# Designing a minibinder against an Acidipropionibacterium DUF3168 protein

The target is a DUF3168 domain-containing protein from Acidipropionibacterium.

Target sequence: MSCDISTLLIHVLPGMVGCPVDTEIPDTRPEGRFLRIVDAGGPGIRDWVLDQVQVTWEASSTISAADADELALHVRDVFSKLSGTQQDGQWICDVTCTRPRWFPDENRIPRYAGSATILMQNI

Starting binder sequence: QHYSPKELLQRMKKIDADMEKEYGLKSKFSAKQQLKAFAHIFRMNPGIGKKELKARLVKNGMPADYAEEMAELVFSASADDLEEAANQ

All structures and binding effects described here are computational predictions that await testing at the bench.

## Step 1: F29L+F38D+L57R

Predicted affinity falls sharply with F29L+F38D+L57R, and the starting design remains the incumbent. In that design, the binder's loop residue F29 lies against target I45, R46, D47, L50, Q52 and L119. F38 in helix 2 meets target V49 and I123, and L57 in helix 3 meets target W48 and I123. The variant cannot be placed reliably on the target. Shrinking one hydrophobic side chain and charging the others probably disrupts nonpolar packing, though their effects cannot be separated.

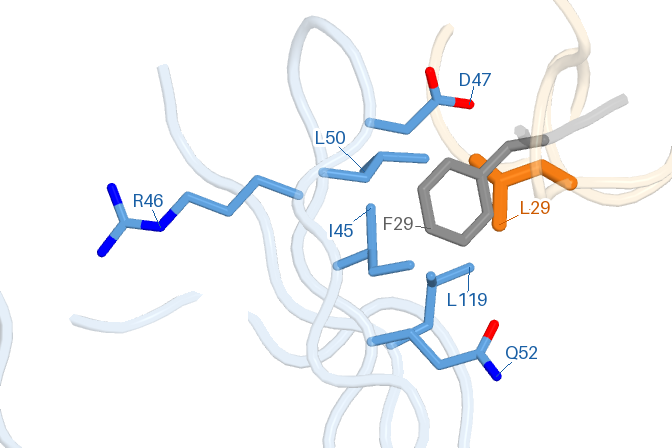
F29L near target I45, D47, L50 and L119, with the old side chain gray, the new one orange and target residues blue. Dashes in these pictures mark polar contacts in a single prediction; the text follows the consensus of the predictions, so the two can differ.

## Step 2: Q34H

Q34H is predicted to bind more tightly and becomes the incumbent. The helix 2 glutamine hydrogen-bonds to target W48 and touches V49. Histidine bonds to target D47 instead, keeps V49 and reaches L50, while binder N60 gains a hydrogen bond to target N122. A ring that is both flat and polar plausibly suits this meeting of acidic and hydrophobic residues.

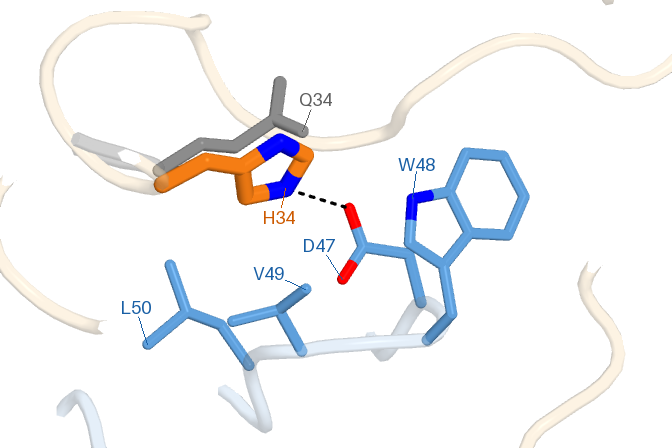
Q34H with target D47, W48, V49 and L50.

## Step 3: M12Y+K13E+K28P+H40Q

The modelled interface improves with M12Y+K13E+K28P+H40Q, and all four substitutions carry forward. In helix 1, Y12 only grazes target V49, and position 13 has no lasting contact before or after. P28 keeps the lysine's contacts with target I45 and D47 but loses R46. In helix 2, position 40 leaves target W91 for C93, hydrogen-bonding to its backbone. That bond or a stiffer loop could help, but neither is tested alone.

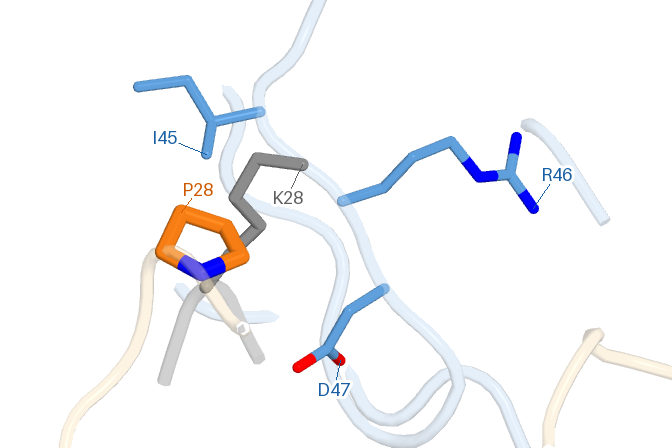
K28P beside target I45, R46 and D47.

## Step 4: Y12H+F29I+L57I

Y12H+F29I+L57I weakens predicted binding and is dropped. H12 loses the faint contact with target V49, while I57 retains target W48 and I123. The clearest change is at binder position 29, where isoleucine no longer reaches target R46, Q52 or L119. A short, branched side chain probably covers this patch less well than a phenyl ring.

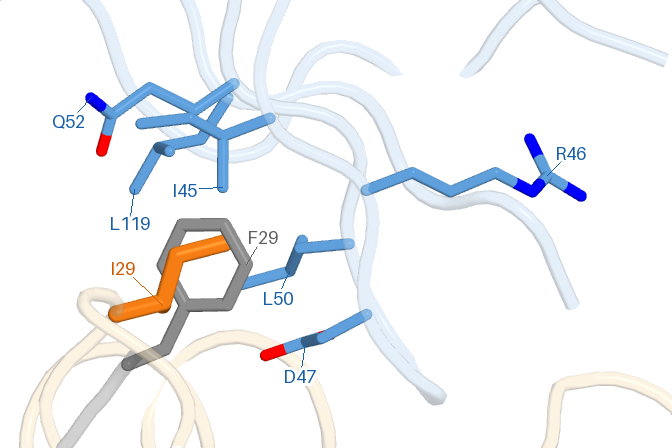
F29I with target I45, R46, D47, L50, Q52 and L119.

## Step 5: I41L

I41L leaves predicted affinity essentially unchanged, so the incumbent stays. This helix 2 residue keeps target Q121 and loses I123, while binder N60 recovers the hydrogen bond to target N122 that it lost in step 3. The site appears to accept either isomer.

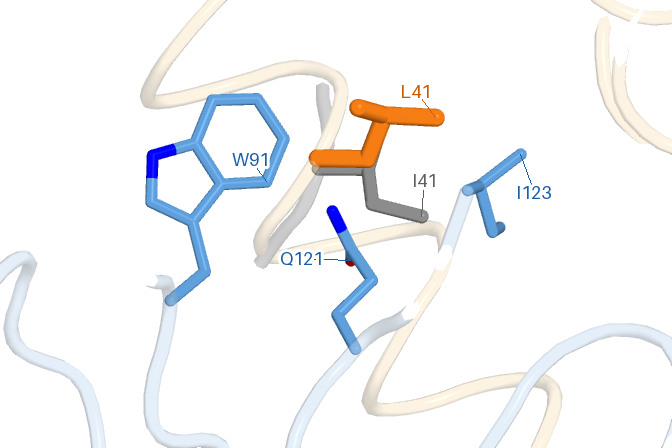
I41L near target W91, Q121 and I123.

## Step 6: P28N

P28N is computed to be strongly unfavorable and is discarded. Asparagine keeps target I45 and hydrogen-bonds to the R46 backbone, but loses D47. Farther away, binder Q33 leaves target L119 and binder I41 leaves target I123. Those losses suggest a shift in how the binder sits, which the new bond does not offset.

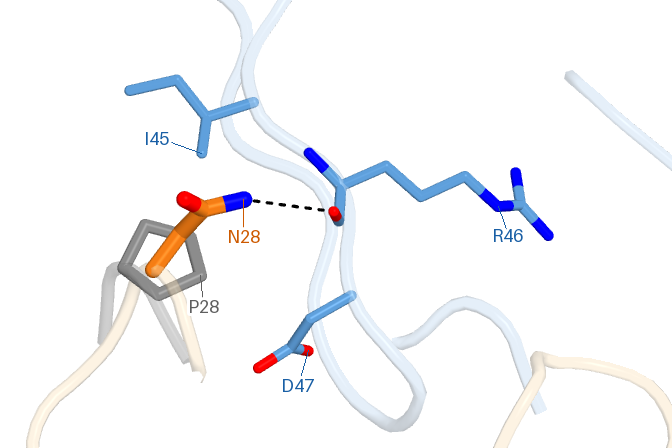
P28N beside target I45, R46 and D47.

## Step 7: F29Y+Q40R+R56F

With F29Y+Q40R+R56F, the modelled interface deteriorates markedly, and the incumbent holds. Y29 hydrogen-bonds to the backbones of target I45 and Q52 but loses R46. R40 trades the target C93 backbone bond for one to Q121, and F56 touches target I123 as the arginine did. Binder P28, Q33 and A37 lose their contacts with target D47, L119 and L50, respectively, so the new bonds may come at the cost of fit.

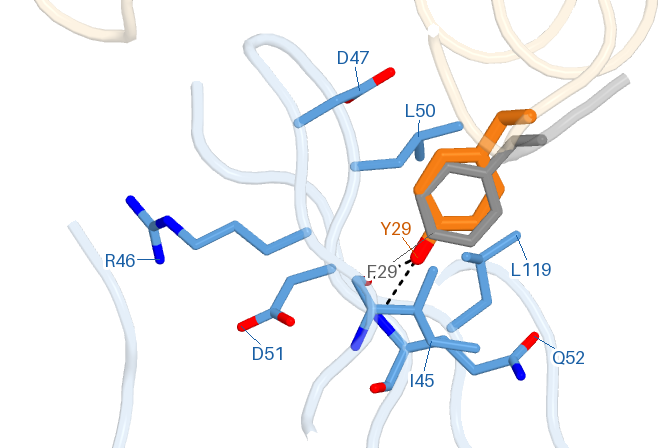
F29Y among target I45, R46, D47, L50, Q52 and L119.

## Step 8: P28K

Restoring lysine with P28K makes little difference to predicted binding, and proline stays. K28 regains target R46, and the backbones of K28 and F29 hydrogen-bond to target D47, while binder S27 loses target D47 and W48. Proline is therefore unlikely to explain step 3 by itself. Both tolerated residues touch target D47, which asparagine does not.

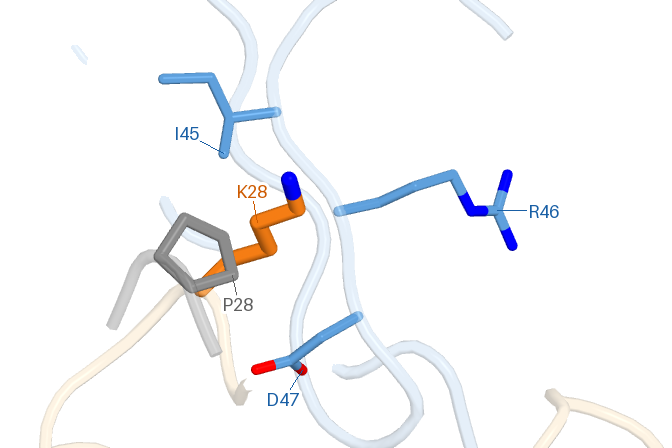
P28K with target I45, R46 and D47.

## Step 9: L25Y+P28N+F29E+M62F

L25Y+P28N+F29E+M62F is predicted to bind far more weakly and is set aside. No dependable complex emerges, so the new contacts are unknown. In the incumbent, loop residues L25 and M62 both lie near target W48. P28N is already costly alone, and F29E probably adds to the damage by replacing a hydrophobic ring with a negative charge near target D47.

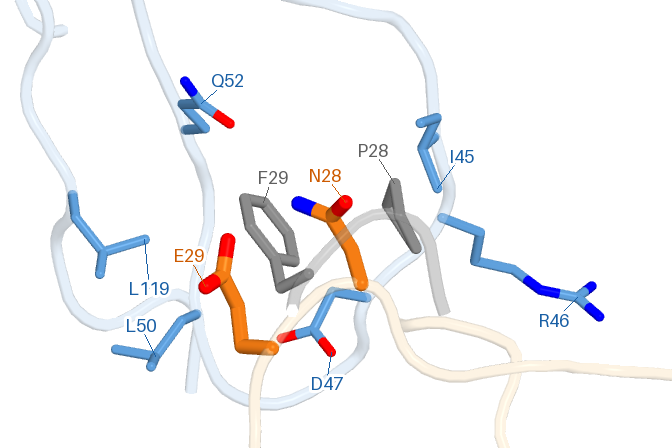
F29E and P28N near target I45, R46, D47, L50, Q52 and L119.

## Step 10: M19L+F29Y+Q40L+M44S

Predicted affinity falls with M19L+F29Y+Q40L+M44S, and none of it is kept. L19 preserves the helix 1 contact with target W48, and Y29 again gains backbone partners but loses target R46. L40 touches target G84, W91 and C93 but cannot make glutamine's hydrogen bond. S44, in helix 2, adds a bond to target W91. Positions 29 and 40 are plausible sources of the decline.

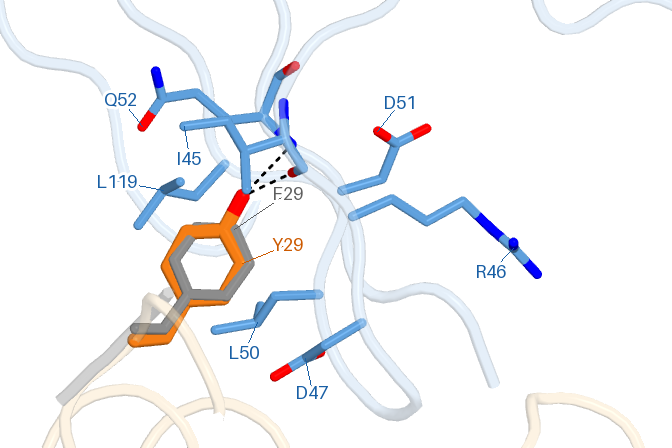
F29Y with target I45, D47, L50, Q52 and L119.

## Step 11: Q40N+I41L+M44S

Predicted binding is stronger with Q40N+I41L+M44S, which becomes the incumbent. N40 leaves target C93, hydrogen-bonds to Q121, and bonds to W91 through its own backbone. S44 also bonds to target W91, which methionine only touches, and L41 keeps target I123 but loses Q121. Binder A37 moves from target L50 to form a backbone bond with Q121. Shorter polar side chains may let helix 2 settle into this network, but the credit belongs to the combination.

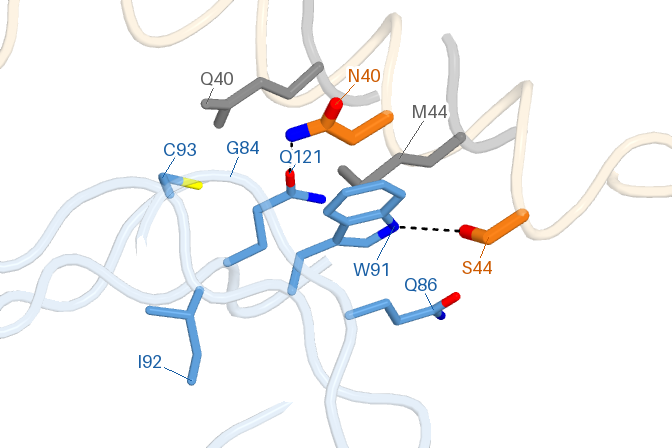
Q40N and M44S near target Q86, W91, C93 and Q121.

## Step 12: P28K+N40H+L41E

P28K+N40H+L41E lowers predicted affinity steeply and is rejected. K28 still meets target I45 and D47. H40 touches target W91 without asparagine's hydrogen bonds, and E41 exchanges hydrophobic contact with target I123 for a bond to Q121. Binder A37 and S44 lose their bonds too. Since P28K was neutral earlier, the helix 2 substitutions are the likelier cause.

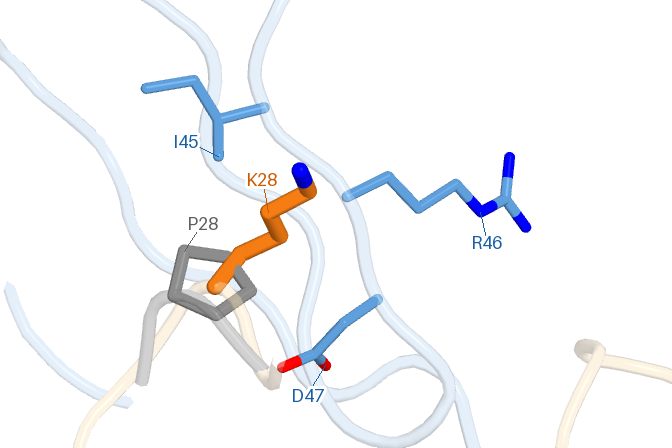
P28K next to target I45, R46 and D47.

## Step 13: F29Y

On its own, F29Y is computed to be unfavorable, so phenylalanine stays. Tyrosine keeps most of the contacts and hydrogen-bonds to the target I45 backbone, but loses Q52. Burying the hydroxyl, or shifting the ring to accommodate it, may cost more than the bond returns.

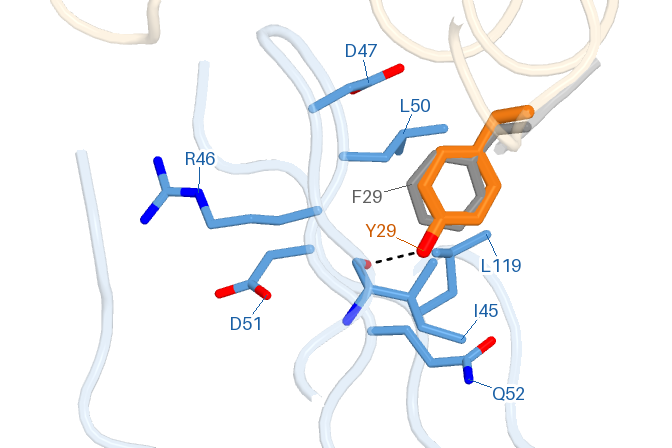
F29Y against target I45, R46, D47, L50, Q52 and L119.

## Step 14: Q33M+K36F+L41F+M62I

The modelled interface deteriorates greatly with Q33M+K36F+L41F+M62I, leaving the incumbent in place. M33 stays marginal to target L50 and L119, and I62 retains target W48. F36 picks up target C93, and F41 adds target Q121 to I123. However, the backbone bonds from binder A37 to target Q121 and from binder N40 to target W91 disappear. The bulky rings may push helix 2 out of position.

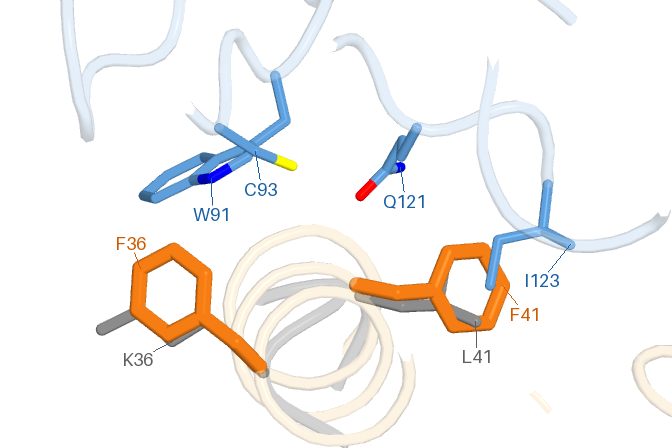
L41F and K36F near target W91, C93, Q121 and I123.

## Step 15: K26R

Predicted affinity holds steady with K26R, which is not adopted. Either side chain at this loop position only brushes target W48, so exchanging one positive residue for another changes little.

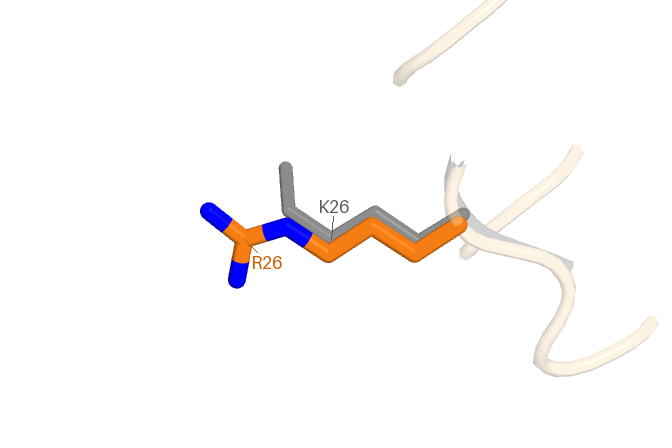
K26R, with no target residue close enough to be drawn.

## Step 16: F29L

F29L alone is predicted to bind much more weakly and is dropped. Leucine retains target I45 and L50 but loses R46, D47, Q52 and L119, and binder L25 and P28 lose target W48 and D47, respectively. Hydrophobicity is evidently not enough: the ring's breadth seems to both cover the patch and position the loop. This substitution could account for much of step 1.

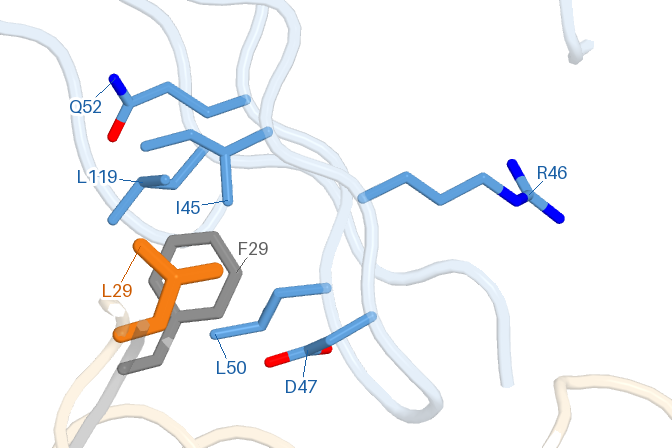
F29L with target I45, R46, D47, L50, Q52 and L119.

## Step 17: L25V+N40F+L41F

Predicted binding is weaker for L25V+N40F+L41F, and the incumbent stands. V25 keeps target W48, F40 spreads across target G84, W91 and C93, and F41 touches target Q121 and I123. The hydrogen bonds of binder positions 37 and 40 vanish, as does the one from binder N60 to target N122. Broader hydrophobic contact apparently does not replace them.

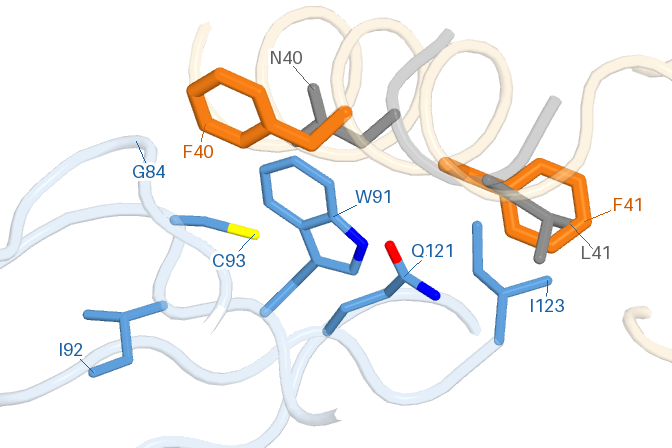
N40F and L41F near target G84, W91, C93, Q121 and I123.

## Step 18: N40W

N40W causes predicted affinity to fall and is not carried forward. Tryptophan touches only target G84, giving up W91 and Q121, and binder A37 also loses target Q121. This single substitution supports the inference that position 40 is better served by a compact polar side chain than by a large ring.

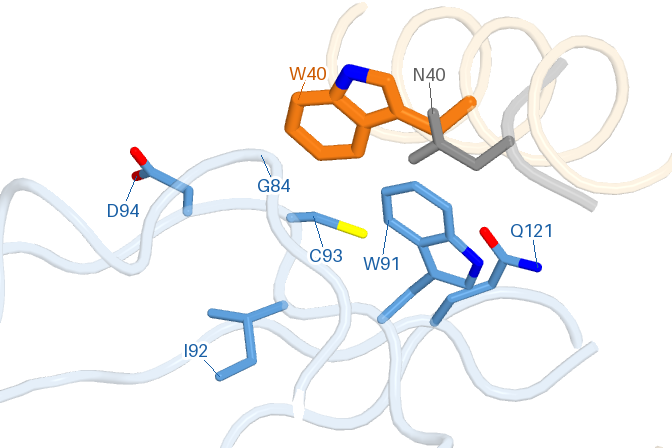
N40W near target G84, W91, C93 and Q121.

## Step 19: M19Q

M19Q is computed to be roughly neutral, and methionine is retained. Both residues rest against target W48, suggesting that this helix 1 contact tolerates a polar side chain of similar length.

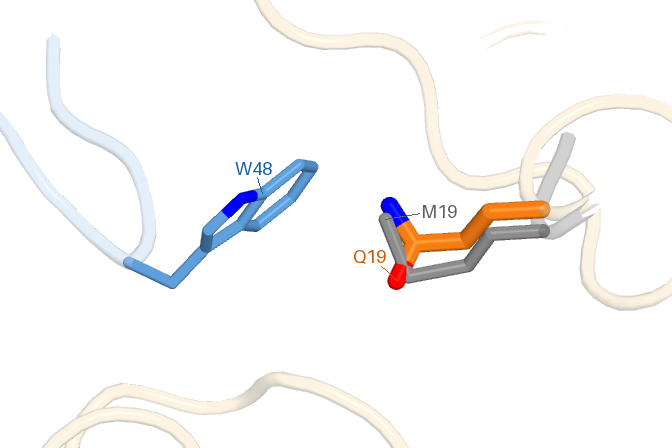
M19Q beside target W48.

## The final design

The best design is the incumbent from step 11, which differs from the start by M12Y+K13E+K28P+Q34H+H40N+I41L+M44S. Its interface is modelled with confidence, and its predicted binding is far stronger than the starting design's.

Final binder sequence: QHYSPKELLQRYEKIDADMEKEYGLKSPFSAKQHLKAFANLFRSNPGIGKKELKARLVKNGMPADYAEEMAELVFSASADDLEEAANQ

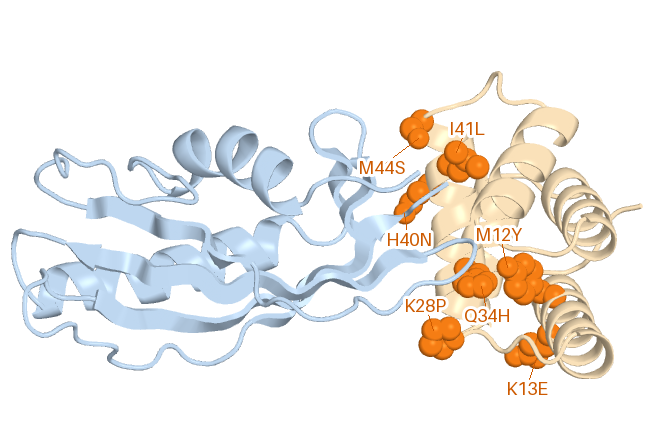
The whole final complex, with the target pale blue, the binder pale orange and side chains that differ from the start shown as orange spheres.

## What this target wants from a binder

The predictions favor phenylalanine at binder position 29, spanning target I45, R46, D47, L50, Q52 and L119. Leucine and tyrosine each do worse as single substitutions. Beside it, position 28 accepts proline or lysine but not asparagine, and position 34 favors histidine, which bonds to target D47 while touching W48, V49 and L50.

Target W48 is surrounded by binder M19, L25, S27, L57, N60 and M62, and target V49 and I123 meet binder F38. The predictions support keeping this region largely hydrophobic, although positions 38 and 57 are never tested alone and position 19 tolerates glutamine.

Against target W91 and Q121, the favored arrangement is small and polar: N40 and S44, helped by the backbone of A37, with an aliphatic residue at position 41. Avoid large rings at position 40, and be wary of rings or charge at 41 and charge at 29, 38 or 57, all of which appear only in combinations predicted to bind more weakly. An added hydrogen bond is no guarantee of a predicted gain when it disturbs the fit around it.